# Substitutions in a minibinder against Paenibacillus YdeE

The target was YdeE from Paenibacillus, a predicted transcriptional regulator containing an AraC-type DNA-binding domain.

Target sequence, possibly a single domain of the protein: MKIERISKSAVQLIGVAARTSNQAEAGPEGKISGLWGSFFQTGIMQQPAIKPDKIYGLYTDYASDVNGEYTVVLGCETAEGDASSSGDNFTKVDIPASDYLVFTTKQGPIGSVVIEAWQEIWTYFQNSIETRTYTGDFELYDAVQFDPSNAVAKIYIAVS

Starting minibinder sequence: STRMQILELKFVYFGPWDNKNLRILGVEARGGKSKADKAEIAALIQDFDAYEKEYKKELRRLERLLQ

Computed backbone of the complex, before any changes:
Amino acid sequence: MKIERISKSAVQLIGVAARTSNQAEAGPEGKISGLWGSFFQTGIMQQPAIKPDKIYGLYTDYASDVNGEYTVVLGCETAEGDASSSGDNFTKVDIPASDYLVFTTKQGPIGSVVIEAWQEIWTYFQNSIETRTYTGDFELYDAVQFDPSNAVAKIYIAVS
Amino acid sequence: STRMQILELKFVYFGPWDNKNLRILGVEARGGKSKADKAEIAALIQDFDAYEKEYKKELRRLERLLQ
């Protein structure tokens, strides 16, 4: 798994959101699966001021740490100052400017490589001097040529 | 559009796949040794295989419509 450090400016998203936890997602009451359906049905990618080539899976509003509740947002980046303000079904969220460690997954079935990458990330931070800020962490998916049976994703972990 | 339907298919089926993998890991974390636990894992794998088969069938159908 490849690791890079970058600085990234703030990003504004519109999308759909759900409140969940890792415990909930490990059982039959998981919400992220259904949130993907809601993302497409709500028409986020068809909005005129949207950058539809990348889909963000944002983890934010952490109740505590990785063991607590959090909000997941599936969304697309907007052009600044041009997001529809009247989208009643759209969640608007800002990812603050931050430094990130960027973890690039292995290539393979997207669910497996993303889960494996998160497990490696959790282990990485147990042994690292770097400090997670929990200000917004996200998965980034390339929507242009996505093959879920053989994909790569990048996971951005906010650090100080 | 047909292109958007293909993209939706790819991402929507991603979520159910992730849920099945997480459920299998959850059963294994509980021990995974009882007859009931082993049956739950086997059922999840069968459901996943059937689900992926339907995904590939629908993907092929939509791809033909683009041609």

All structures and effects on binding described here were computed, and none was measured in the laboratory.

## 1. K10Q

The starting design served as the initial reference. In its first helix, K10 lay against target F146 and P148 and hydrogen-bonded to the F146 backbone. Predicted binding was reduced by K10Q. The variant could not be placed reliably on the target, perhaps because glutamine lacks the reach and charge with which lysine engaged this loop.

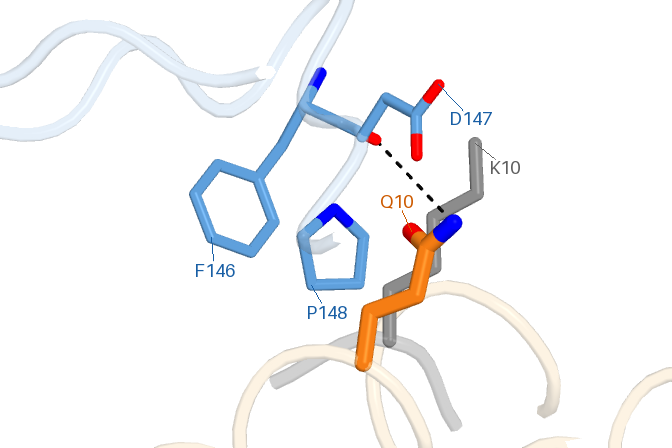
K10Q beside target F146, D147 and P148, with the old side chain gray, the new one orange and target residues blue. Dashes in these pictures mark polar contacts in a single prediction; the text follows the consensus of the predictions, so the two can differ.

## 2. E8R

Binder E8, also in the first helix, rested on target F40. The E8R variant scored below the reference and had no dependable binding geometry. Charge reversal or the longer side chain may have been responsible.

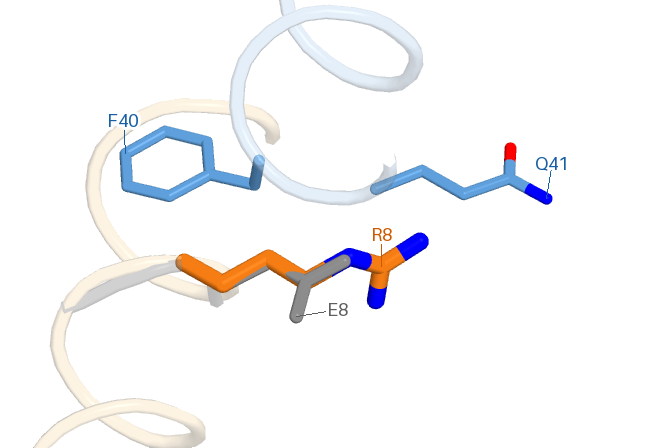
E8R with target F40 and Q41.

## 3. R23Y

Farther along the helix, binder R23 contacted the target loop at G27 and P28. R23Y was computed to be unfavorable, and the arrangement of the complex became uncertain. A rigid ring may follow this loop less readily than a flexible arginine.

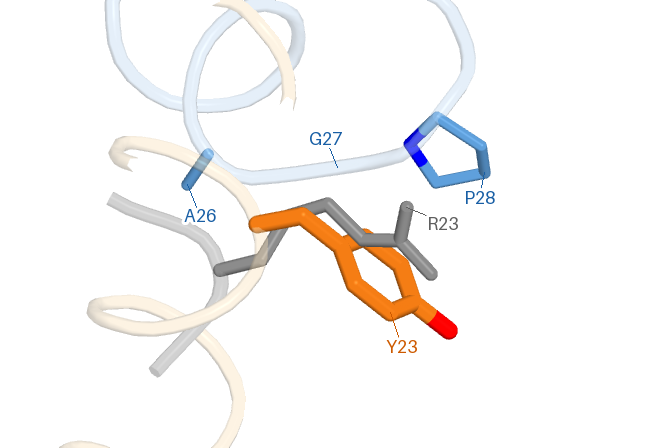
R23Y with target A26, G27 and P28.

## 4. L22R

The neighboring binder residue, L22, packed against target E25 and I115. L22R left predicted binding essentially unchanged and was not retained. Arginine kept the E25 contact but lost I115, so proximity to an acidic residue may have offset the loss of hydrophobic packing.

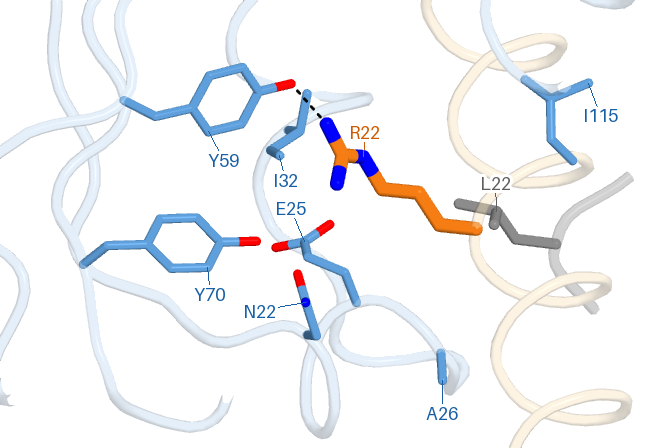
L22R with surrounding target residues, including E25, A26, I32 and I115.

## 5. L7A

Near the binder's N-terminus, L7 covered target F40, M45 and A143. The alanine variant was a poorer predicted binder, with no well-defined placement. A methyl group was probably too small to cover this nonpolar patch.

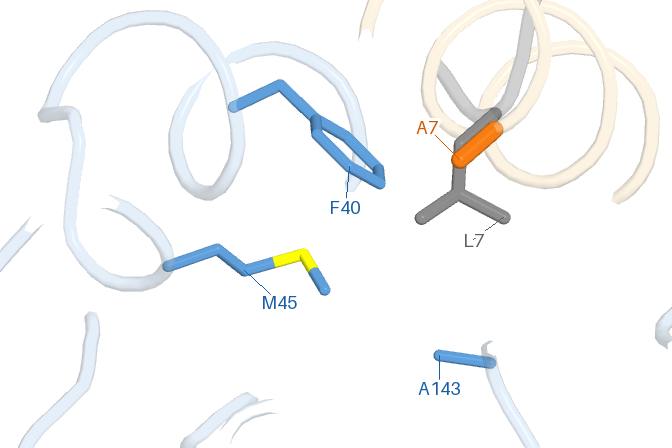
L7A with target F40, M45 and A143.

## 6. F11M

One turn later, binder F11 sat among target W36, F40, I55, Y141 and F146. F11M scored below the reference and gave no reliable complex. Although hydrophobic, methionine lacks the flat ring that likely suited this largely aromatic pocket.

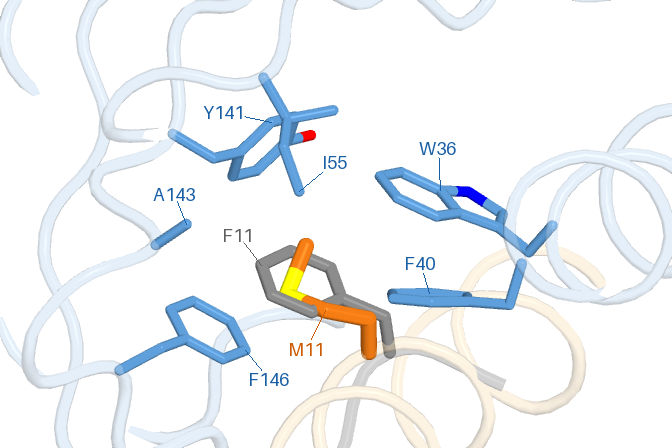
F11M amid target W36, F40, I55, Y141, A143 and F146.

## 7. F11L

Leucine was next substituted for the same binder phenylalanine, between target W36, F40 and their neighbors. Predicted binding was reduced, and the binder's position was again uncertain. A shorter, branched side chain presumably filled the pocket less well.

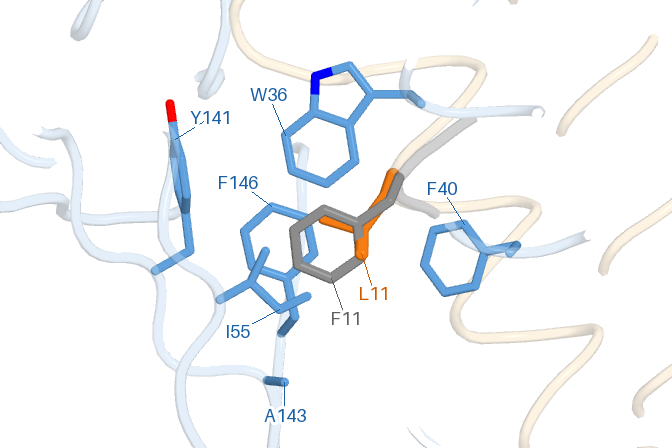
F11L amid target W36, F40, I55, Y141, A143 and F146.

## 8. W17Q

W17, in the binder's first helix, made no consistent contact with the target. W17Q was computed to be favorable, and this variant became the reference. Glutamine lay against target P109 and G111 and hydrogen-bonded to the backbone of I110 and G111, while binder Y13 gained contact with target P148. The amide probably suited the backbone groups exposed where this target helix begins.

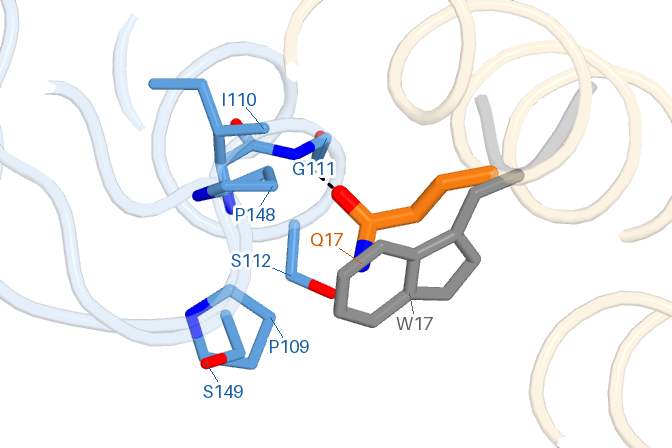
W17Q with target P109, I110, G111, S112, P148 and S149.

## 9. E8A

In the new reference, binder E8 still leaned on target F40. E8A produced a poorer predicted binder. Alanine also touched F40, so that contact alone did not explain the difference. Since arginine had likewise been unfavorable, the negative charge may have mattered.

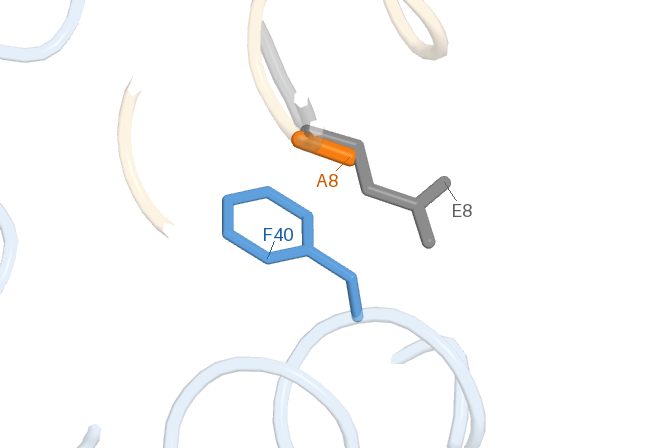
E8A with target F40.

## 10. F11L with Q17 present

F11L was repeated in the W17Q background, where binder F11 contacted target A143 as well as W36, F40, I55, Y141 and F146. The variant scored far below the reference and could not be positioned with confidence. The hydrogen bonds available to Q17 apparently could not compensate for losing the ring.

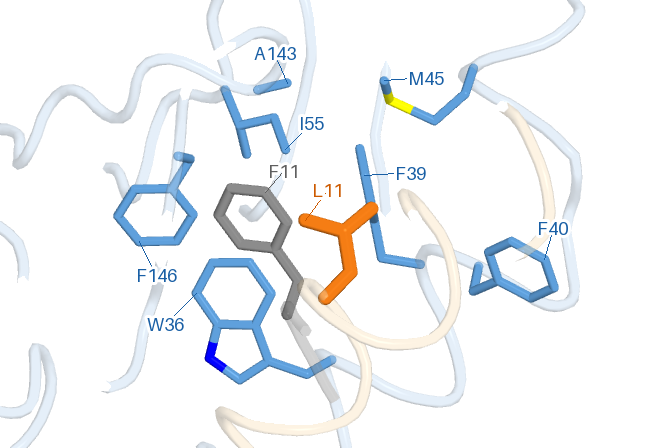
F11L with target W36, F39, F40, M45, I55, A143 and F146.

## 11. R30V

Binder R30, late in the first helix, only grazed target A26. Predicted binding was sharply reduced by R30V. Valine made no persistent target contact, and binder Q17 lost its hydrogen bonds to target I110 and G111. Binder N19 gained a hydrogen bond to the target E25 backbone, and binder R23 met target A26. These changes suggested a shift of the helix, possibly because β-branched valine is a weaker helix former.

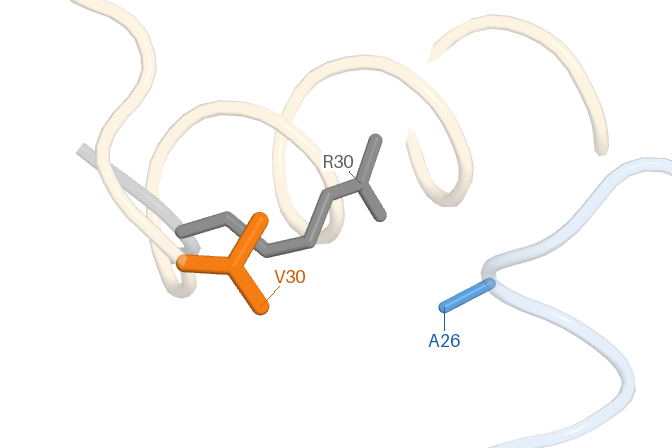
R30V with target A26.

## 12. F11Y

F11Y added a hydroxyl to the binder ring enclosed by target W36, F40, I55, Y141, A143 and F146. The substitution was computed to be unfavorable. Tyrosine nevertheless kept these contacts and hydrogen-bonded to the target D142 backbone, and binder F14 reached target F146. The cost of burying a polar group may have outweighed the new bond.

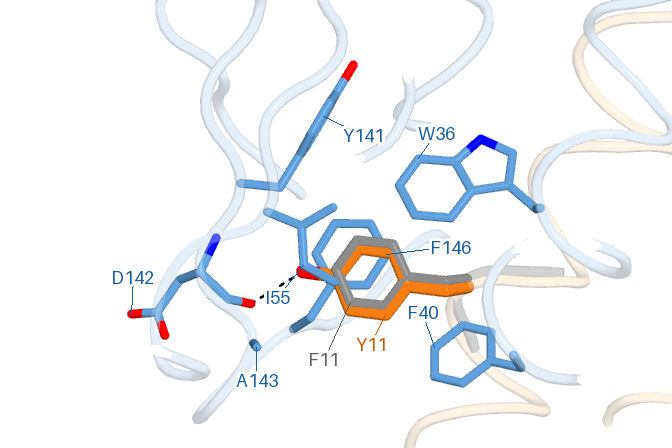
F11Y amid target W36, F40, I55, Y141, D142, A143 and F146.

## 13. Y55I

Y55, in the binder's second helix, had only marginal contact with target P148. The Y55I variant was a much poorer predicted binder and lacked a reliable placement. So slight a contact did not account for the effect, and the tyrosine may instead have supported the binder's own fold.

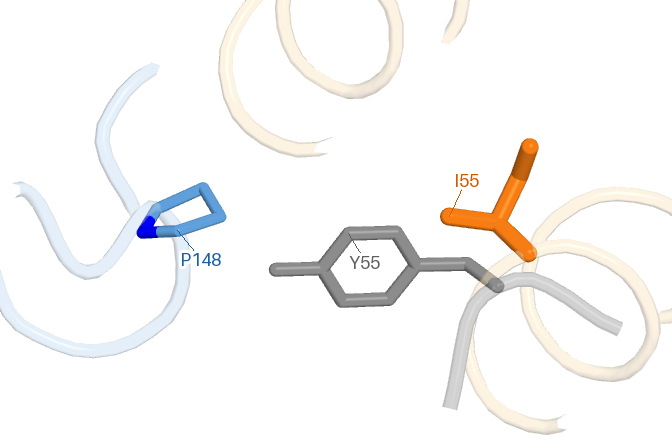
Y55I with target P148.

## 14. D18S

Binder D18, in the first helix, brushed target I32 and I115. With D18S, predicted binding was improved, and the substitution was carried forward alongside W17Q. Serine lightly touched target G111 and I115. Binder N21 exchanged its packing on I115 for a hydrogen bond to the G111 backbone, and the backbone of binder G15 bonded to target S33. Removing a charge beside nonpolar residues may have let the helix settle more favorably.

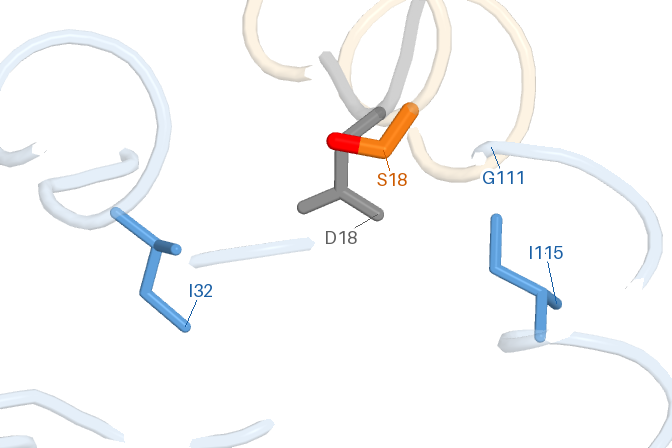
D18S with target I32, G111 and I115.

## 15. P16A

P16 lay within the binder's first helix, in faint contact with target S33. The P16A variant scored above the reference and replaced it. Alanine touched S33 just as lightly, but binder F14 gained contact with target F146, and binder N19 with target S33. Contacts of binder F11, F14 and Q17 with target A143, V114 and P109, respectively, were lost. Alanine restores a backbone NH, so a more regular helix was a plausible cause.

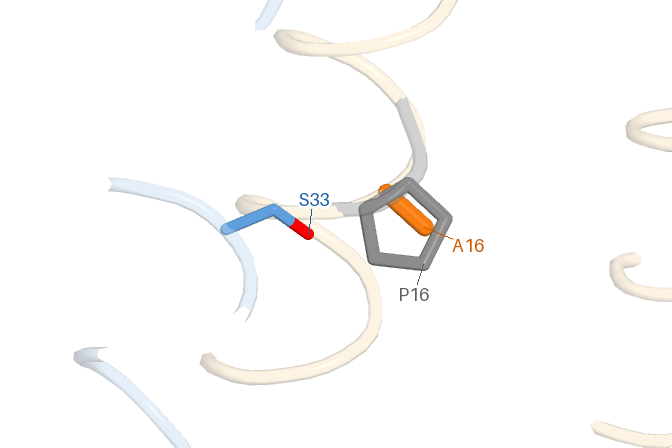
P16A with target S33.

## 16. G15Q

Binder G15 hydrogen-bonded to target S33 through its backbone. G15Q was computed to be unfavorable. Glutamine packed on target S33 and W36, but the hydrogen bond disappeared, binder V12 and F14 lost contact with W36, and binder N19 left S33. The added side chain probably hindered close approach of the helix.

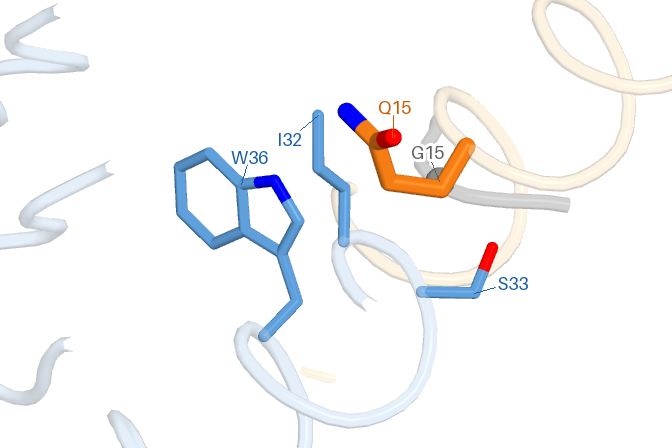
G15Q with target I32, S33 and W36.

## 17. N21G

Binder N21 formed hydrogen bonds with target S112 and the G111 backbone. Predicted binding was reduced by N21G. Glycine made only glancing contact with target I115, and binder Q17 lost both its packing and its hydrogen bond at G111. The asparagine amide likely helped hold this stretch of helix in place.

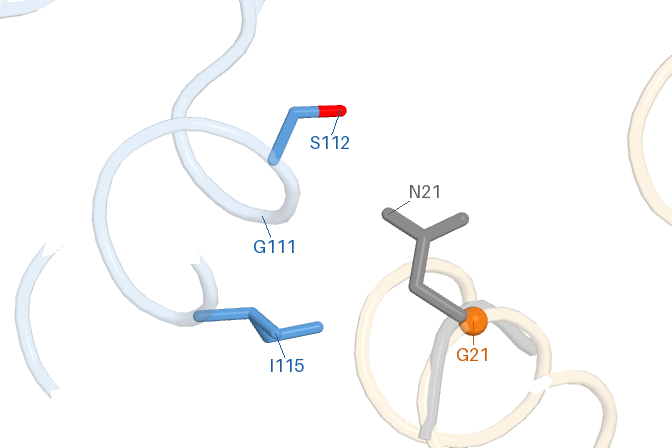
N21G with target G111, S112 and I115.

## Final design and target preferences

The best design carried P16A+W17Q+D18S. It was a far better predicted binder than the starting design, and its interface was modelled with confidence.

Final sequence: STRMQILELKFVYFGAQSNKNLRILGVEARGGKSKADKAEIAALIQDFDAYEKEYKKELRRLERLLQ

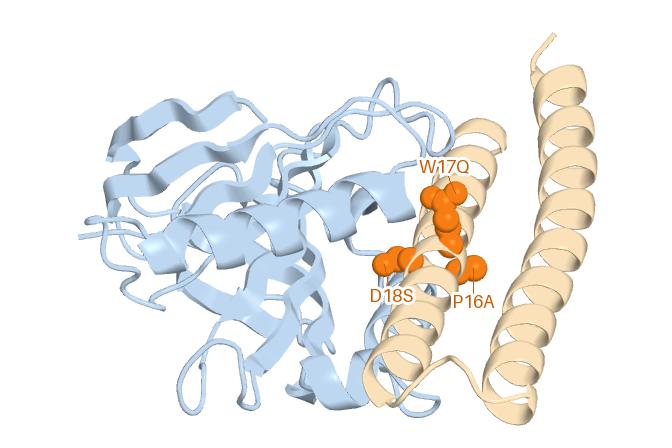
The final complex, with the target pale blue, the binder pale orange and the side chains changed from the start shown as orange spheres.

The predictions favored a helix laying nonpolar side chains over the target surface around W36, F40, M45, Y141 and F146. Binder position 11 called for phenylalanine over methionine, leucine or tyrosine, and position 7 for leucine over alanine. Binder M4, V12, Y13 and F14 extended this packing but were not varied.

Around that core, the predictions favored amides at binder positions 17 and 21, facing target G111 and S112, and lysine at position 10, against the F146 backbone. Glutamate was preferred at position 8 and arginine at 23, while position 22 accepted leucine or arginine. Small residues suited the middle of the helix, with glycine at 15, alanine at 16 and serine at 18.

Features to avoid, by these predictions, were added bulk at binder position 15, proline at 16 and aspartate at 18. β-Branched replacements of binder R30 and Y55 were also strongly disfavored, although both residues scarcely met the target.